An antibody Fv against a Paraburkholderia HPr protein

The surface covered by this binder consisted mostly of beta strands, where exposed hydrophobic side chains lay among glutamates and arginine. It belonged to an HPr family phosphocarrier protein from Paraburkholderia.

Target sequence: MVVMEGWVEVDRRWGRPGYEPTTVACIASGFVSEIVCFANGRFVNGKDAMSVMSLRVRPGTEVRIVATGPDEAAAVQAVCEVLGPQRAAADVYRQTC

Starting Fv: VH: QVQLQESGPGLVKPSETLSLTCTVSGFISINDRWHWVRQAPGKGLEWLGVISRRGRTNYNTPFTSRLTISVDTSKNQFSLKLSSVTAADTAVYYCARYGSRGDYHWGQGTLVTVSS VL: EIVLTQSPDFQSVTPKEKVTITCRASQSVYIDLHWYQQKPDQSPKLLIKHASILASGIPSRFSGSGSGTDFTLTINSLEAEDAATYYCQQDFNNQYTFGQGTKLEIK

The two are predicted to dock like this:
Amino acid sequence: MVVMEGWVEVDRRWGRPGYEPTTVACIASGFVSEIVCFANGRFVNGKDAMSVMSLRVRPGTEVRIVATGPDEAAAVQAVCEVLGPQRAAADVYRQTC
Amino acid sequence: QVQLQESGPGLVKPSETLSLTCTVSGFISINDRWHWVRQAPGKGLEWLGVISRRGRTNYNTPFTSRLTISVDTSKNQFSLKLSSVTAADTAVYYCARYGSRGDYHWGQGTLVTVSS
Amino acid sequence: EIVLTQSPDFQSVTPKEKVTITCRASQSVYIDLHWYQQKPDQSPKLLIKHASILASGIPSRFSGSGSGTDFTLTINSLEAEDAATYYCQQDFNNQYTFGQGTKLEIK
Repeated sequence: MVVMEGWVEVDRRWGRPGYEPTTVACIASGFVSEIVCFANGRFVNGKDAMSVMSLRVRPGTEVRIVATGPDEAAAVQAVCEVLGPQRAAADVYRQTC
Repeated sequence: QVQLQESGPGLVKPSETLSLTCTVSGFISINDRWHWVRQAPGKGLEWLGVISRRGRTNYNTPFTSRLTISVDTSKNQFSLKLSSVTAADTAVYYCARYGSRGDYHWGQGTLVTVSS
Repeated sequence: EIVLTQSPDFQSVTPKEKVTITCRASQSVYIDLHWYQQKPDQSPKLLIKHASILASGIPSRFSGSGSGTDFTLTINSLEAEDAATYYCQQDFNNQYTFGQGTKLEIK
């Protein structure tokens, strides 16, 4: 079993349209891999918007993303880009969600 | 092929500051986590703290008032400063690296003795 | 705050036999549990990462299992070079602790 992981600080735009738990869950759900998000002492299914909301992240919170599956590298990158300062990549994901 | 090497004085006087540097070579990623761990003679391993490539730190609770970890990304180095040392701080000090593949790599360790 | 308790503290074992060492976490650490081997005057060497993944260059006689709170390191067909102290270590949620260690000797 291989584990792909990444770390991202939540961008200051968190809470605006397109920067919220539903965006994360939508993007994560596009991947075959299992995706787990860790913050504030909790870990949750990254494909479930209510679970992502329960992490109670704020701008500056460091989030760990772990993905396991055939597309794990792309999954980690996509979720990190949605949460973080990667504007161009986040805009693409919002258009498809 | 990742290598870590600790450097610094092996003898420190009580009440002074213990200062060590770790040089990391080989492949380094933005997701690296760099650690200091120590082991007192005959004792187990004790985690001291971690620093990210961007300088974000987290310290083991007993050390938060005495410990500073810093990083110099241009030299691929990170450092430890532990203030107000006593004989209880005598230990082998290790640096270690956690990469995005979930691997830990360790330095060889350096003994630091706190004595008058 | 997460305490790792290993069992046993010490074990003396005949070559070629199977060895099992356990690590219990005081609360769930997901799969963020790693195993190390440390020989005298050497740095720790990673054996198993993320509970069950064999680290690079480690012989296949080593294996790991578990998740959550209960983890096991297994050494099949013990060899003389496996005499060492073994540690579990967790890095769940940016917190880091080690078990107290298990010393393994060969008869």

All structures and outcomes were computed rather than measured, each effect coming from a comparison of predicted interfaces. Binder residues are labelled heavy-chain or light-chain and numbered sequentially along each chain, without an antibody numbering scheme. The starting Fv served as the first running best.

The first variant carried heavy-chain Arg56Thr, in CDR-H2. The arginine had formed salt bridges with target Glu9 and Glu62 while resting against the latter. With this replacement, predicted recognition of the target deteriorated. The variant could not be placed reliably on the target, so its contacts were unknown. A short, neutral threonine presumably lacked both the reach and the charge to engage those glutamates, and the arginine was kept.

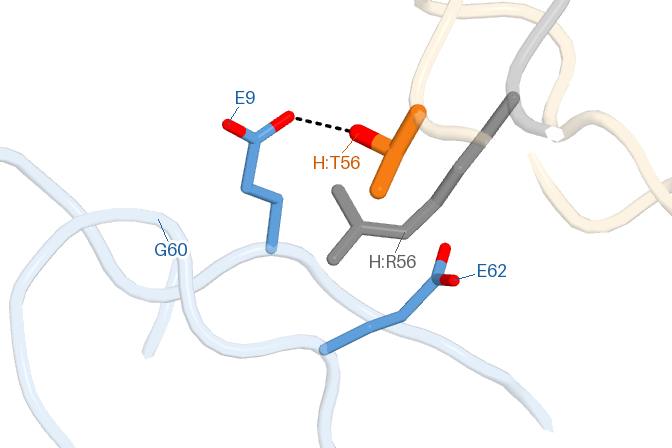
Heavy-chain Arg56Thr, with the old side chain in gray, the new one in orange, and target Glu9, Gly60 and Glu62 in blue. Here and below, any dashes link polar atoms that lie close in one sampled model; some don't hold up in repeat predictions, and the text doesn't count them.

Heavy-chain Ser100Pro changed a CDR-H3 serine that had only grazed target Val3 and Glu5. Where this replacement was made, the binder's predicted affinity climbed. The proline's backbone formed a hydrogen bond with the backbone of target Glu5, and heavy-chain Asn31 came to lie against target Gly6. Proline restricts backbone motion and may have helped the loop settle beside the strand in this particular design, although such a bond does not require proline. This variant became the running best.

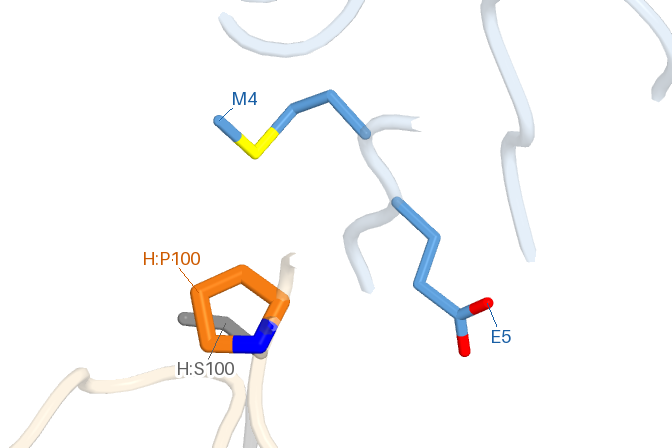
Heavy-chain Ser100Pro beside target Met4 and Glu5.

Heavy-chain Arg56His altered the CDR-H2 arginine, which now hydrogen-bonded to the backbone of target Gly60 as well as pairing with Glu9 and Glu62. With histidine there, the binder was expected to bind far worse, and no dependable model of the complex emerged. Histidine is shorter than arginine and mostly uncharged at neutral pH, so, like threonine, it probably could not satisfy this acidic patch.

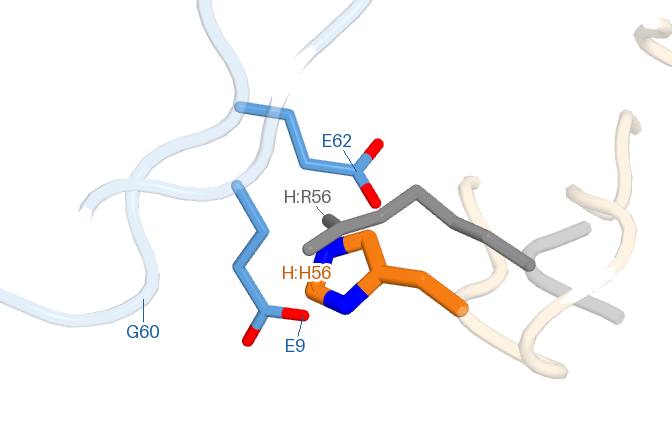
Heavy-chain Arg56His with target Glu9, Gly60 and Glu62.

Heavy-chain Arg101Leu replaced a CDR-H3 arginine that had leaned on target Met4 and formed a salt bridge with Glu72, in a helix. On adoption of leucine, the target was predicted to be held far more weakly. The binding arrangement was too uncertain to describe. Leucine can suit a methionine neighbor but offers no charge to a glutamate, which suggested that the salt bridge mattered.

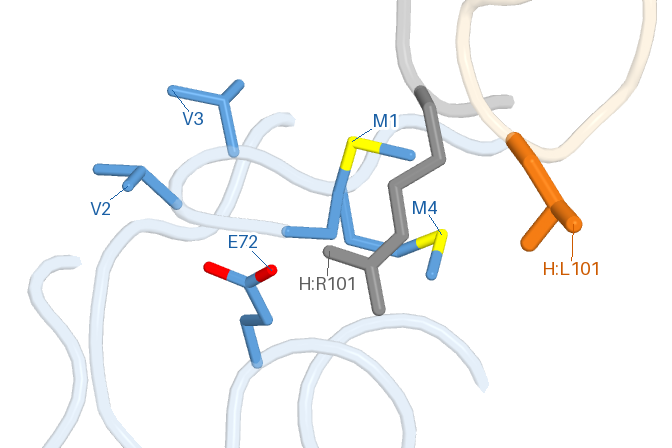
Heavy-chain Arg101Leu near target Met1, Val3, Met4 and Glu72.

The next variant carried light-chain Asp32Leu/His50Tyr. The aspartate, in CDR-L1, had formed a salt bridge with target Arg64, and the histidine, in CDR-L2, had touched target Val3. With both replacements, predicted recognition improved greatly. The leucine lay against target Phe38 and Arg64, while the tyrosine kept the Val3 contact and added a hydrogen bond to target Glu5. Elsewhere, light-chain Asp91 gained a salt bridge and a backbone hydrogen bond to target Arg64, and light-chain Phe92 reached target Gly41. The binder seemed to have gained hydrophobic contact while finding the target arginine another acidic partner. Neither replacement could be credited alone, and both entered the running best.

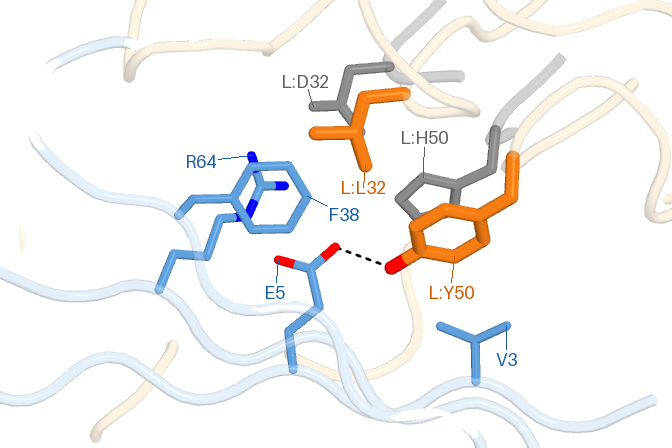
Light-chain Asp32Leu/His50Tyr with target Val3, Glu5, Phe38 and Arg64.

Heavy-chain Arg101Glu reversed the charge of the residue that touched target Met4 and paired with Glu72. Where this replacement was made, computed affinity slipped. The glutamate contacted target Met1 and Met4, but the salt bridge was gone. Taken with the leucine variant, this suggested that contact with methionine was not enough and that the position called for a positive charge.

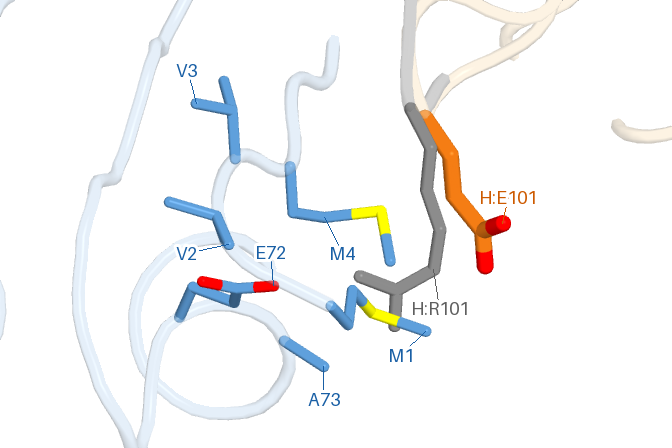
Heavy-chain Arg101Glu among target Met1, Met4, Glu72 and Ala73.

Light-chain Leu32Glu put an acid where leucine had rested on target Phe38 and Arg64. This variant was predicted to bind the target worse. The glutamate still touched Phe38 and formed a salt bridge with Arg64, but it also sat close to target Glu5. Repulsion between the acids, along with the cost of partly burying a charge, probably outweighed the new pairing. A salt bridge has to be judged together with its neighbors.

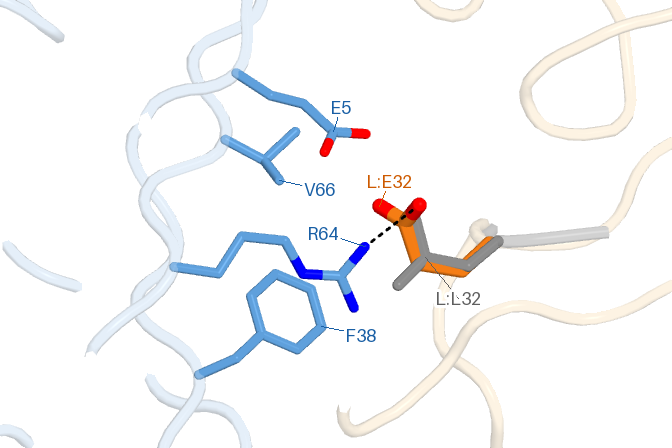
Light-chain Leu32Glu with target Glu5, Phe38, Arg64 and Val66.

Heavy-chain Tyr98Phe removed the hydroxyl from a CDR-H3 tyrosine that had both touched and hydrogen-bonded to target Glu5. With phenylalanine adopted, the target was expected to be held about equally tightly. The ring stayed against Glu5 without the hydrogen bond, so the hydroxyl apparently added little, perhaps because a bond to the target merely replaced one to water. The running best kept its tyrosine.

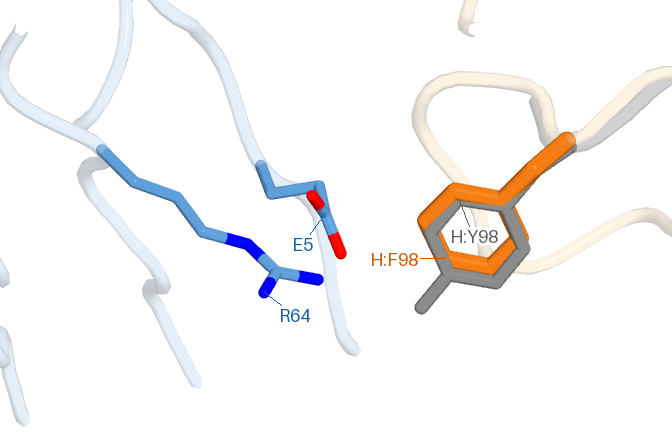
Heavy-chain Tyr98Phe beside target Glu5 and Arg64.

Heavy-chain Arg33Val changed a CDR-H1 arginine that had lain against target Trp7 and formed a salt bridge with Glu62. Once valine was introduced, modelled recognition deteriorated sharply, and the variant had no trustworthy placement on the target. Arginine can cover an aromatic ring while pairing with a carboxylate. A small, branched valine probably could do neither from this position.

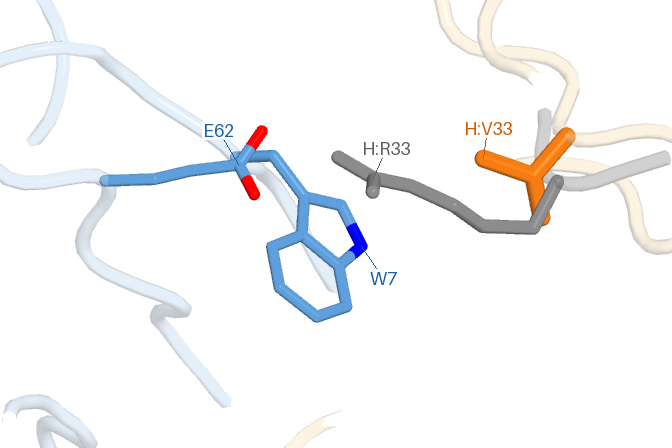
Heavy-chain Arg33Val laid onto the earlier design's pose, with target Trp7 and Glu62.

Light-chain Tyr50Ser exchanged the tyrosine that contacted target Val3 and hydrogen-bonded to Glu5. Where serine stood, predicted affinity fell steeply. The serine only brushed Val3 and made no bond to Glu5. Although it too carries a hydroxyl, it seemed too short to deliver that group to the glutamate or to cover the valine.

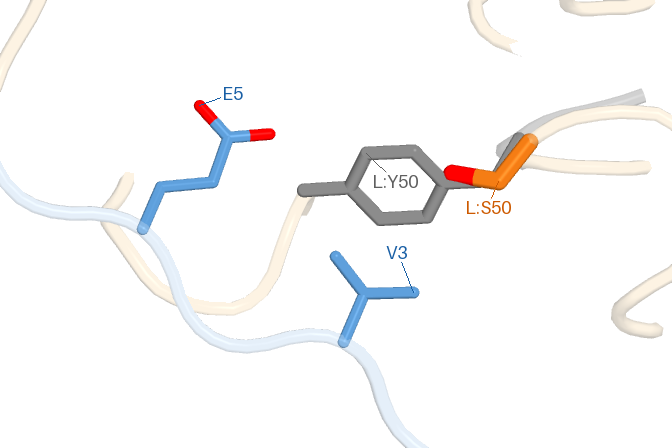
Light-chain Tyr50Ser with target Val3 and Glu5.

Light-chain Tyr50Arg replaced the same tyrosine, with its contacts to target Val3 and Glu5, by a long basic residue. The resulting binder was expected to bind worse. The arginine lay along Glu5 and formed a salt bridge with it, but the Val3 contact disappeared. Matching the charge apparently did not repay the loss of a ring on that hydrophobic spot.

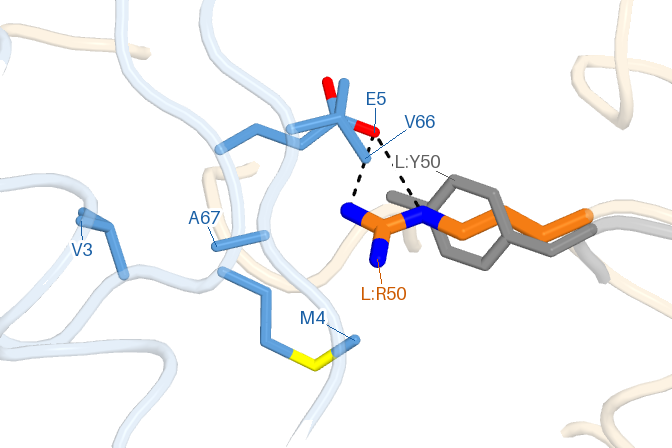
Light-chain Tyr50Arg near target Val3, Met4, Glu5 and Val66.

Light-chain Leu32Trp/Tyr50Asn changed both the leucine beside target Phe38 and Arg64 and the tyrosine beside target Val3 and Glu5. With this pair adopted, the target was predicted to be held much more weakly. No reliable complex was obtained. Tryptophan may have crowded the space that leucine filled, and asparagine may have been too small to cover Val3, but their effects could not be separated.

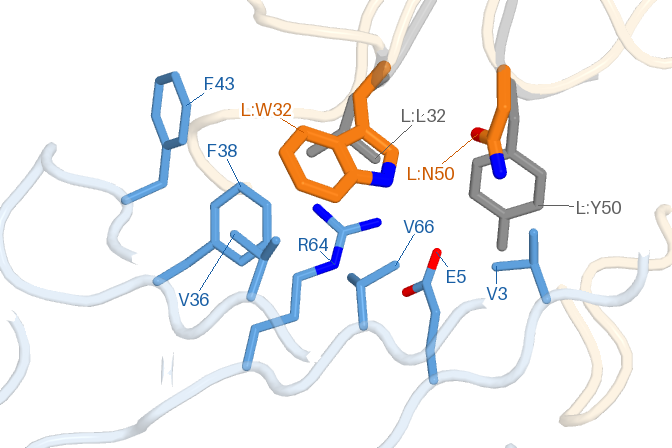
Light-chain Leu32Trp/Tyr50Asn laid onto the earlier design's pose, with target Val3, Glu5, Phe38 and Arg64.

Light-chain Tyr50Trp put a larger aromatic residue in place of the tyrosine that touched target Val3 and bonded to Glu5. With this replacement, computed recognition deteriorated. The tryptophan touched both target residues but made no hydrogen bond. Across the residues tried here, tyrosine alone combined contact with Val3 and a polar bond to Glu5, which may explain why it was favored.

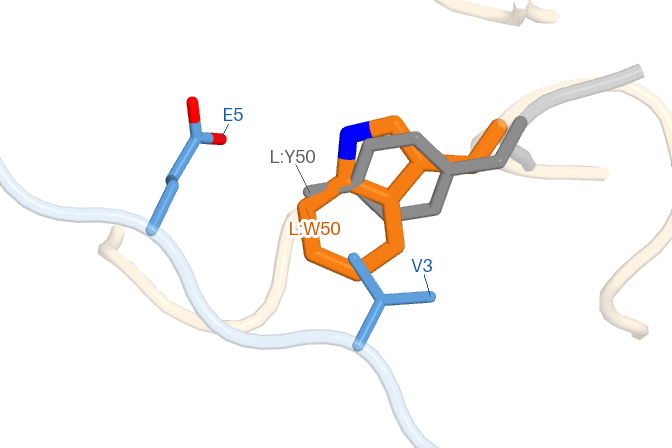
Light-chain Tyr50Trp beside target Val3 and Glu5.

Light-chain Phe92Arg altered a CDR-L3 phenylalanine that had nestled against target Phe38, Gly41 and Phe43. Where this replacement was made, predicted affinity climbed. The arginine gave up Phe38, kept Phe43 and hydrogen-bonded to the backbone of Gly41, a target loop residue that light-chain Asn93 now touched as well. Arginine probably suited this edge of the aromatic patch because its long side chain could lie on a ring while its tip reached a polar backbone group. This variant became the running best.

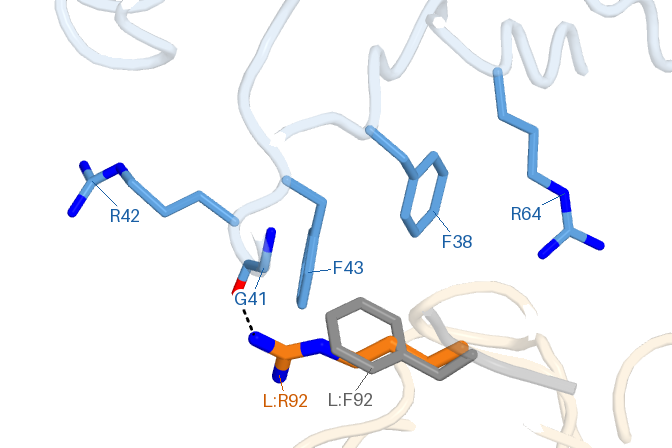
Light-chain Phe92Arg with target Phe38, Gly41, Arg42 and Phe43.

Heavy-chain Pro100Ser restored the starting residue where proline had touched target Met4 and shared a backbone hydrogen bond with Glu5. The binder was predicted to bind about equally well. Serine kept both interactions and added a hydrogen bond to the Glu5 backbone, while light-chain Tyr50 lost some close contact with that target residue. Proline's earlier advantage thus seemed to depend on context, perhaps fading once the altered light chain helped position the binder. Proline stayed in the running best.

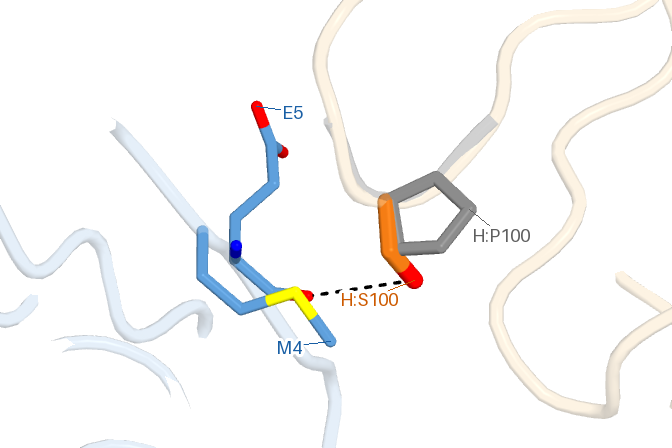
Heavy-chain Pro100Ser beside target Met4 and Glu5.

Heavy-chain Pro100Ser/light-chain Leu32Val changed the proline next to target Met4 and Glu5 together with the leucine next to target Phe38 and Arg64. With both adopted, the target was expected to be held about as tightly as before. The serine behaved as in the preceding variant, and the valine touched Phe38 but not Arg64. Light-chain Ile53 gained contact with target Val3, while light-chain Tyr50 again lay less closely against target Glu5. A smaller aliphatic residue seemed adequate beside Phe38, and the running best was unchanged.

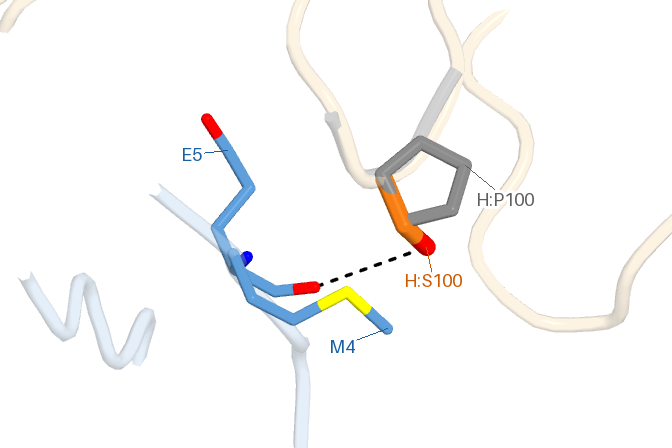
The heavy-chain Pro100Ser replacement of this variant, with target Met4 and Glu5.

The best design overall carried heavy-chain Ser100Pro and light-chain Asp32Leu/His50Tyr/Phe92Arg. It was predicted to bind far better than the starting Fv, and its interface was modelled with confidence.

Final Fv: VH: QVQLQESGPGLVKPSETLSLTCTVSGFISINDRWHWVRQAPGKGLEWLGVISRRGRTNYNTPFTSRLTISVDTSKNQFSLKLSSVTAADTAVYYCARYGPRGDYHWGQGTLVTVSS VL: EIVLTQSPDFQSVTPKEKVTITCRASQSVYILLHWYQQKPDQSPKLLIKYASILASGIPSRFSGSGSGTDFTLTINSLEAEDAATYYCQQDRNNQYTFGQGTKLEIK

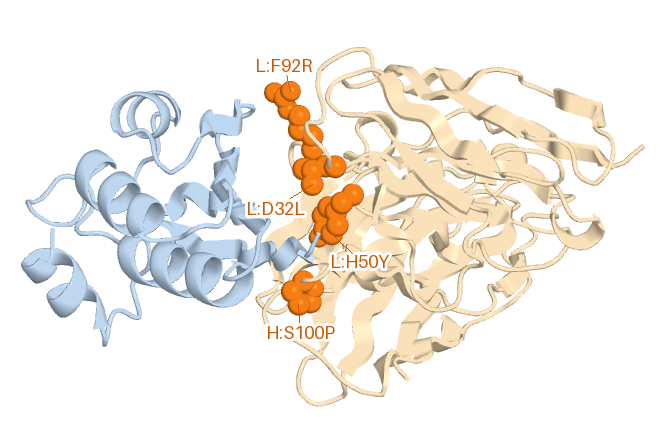
The whole final complex, with the target in pale blue, the binder in pale orange, and side chains that differ from the start as orange spheres.

Taken together, the predictions favored long, positively charged side chains opposite target Glu9, Glu62 and Glu72. Heavy-chain Arg33, Arg56 and Arg101 filled that role, with Arg33 also covering target Trp7 and Arg101 touching target Met4. Beside target Glu5, heavy-chain position 98 accepted either tyrosine or phenylalanine, and in the later designs heavy-chain position 100 made its backbone hydrogen bond with either proline or serine.

On the light chain, the predictions favored a modest aliphatic residue at position 32 against target Phe38, with light-chain Asp91 pairing with target Arg64. They preferred tyrosine at position 50, spanning target Val3 and Glu5, and arginine over phenylalanine at position 92, between target Phe43 and the Gly41 backbone. They argued against removing the charge from those heavy-chain arginines, placing an acid at light-chain position 32, or giving light-chain position 50 a side chain that could not both cover target Val3 and bond to Glu5.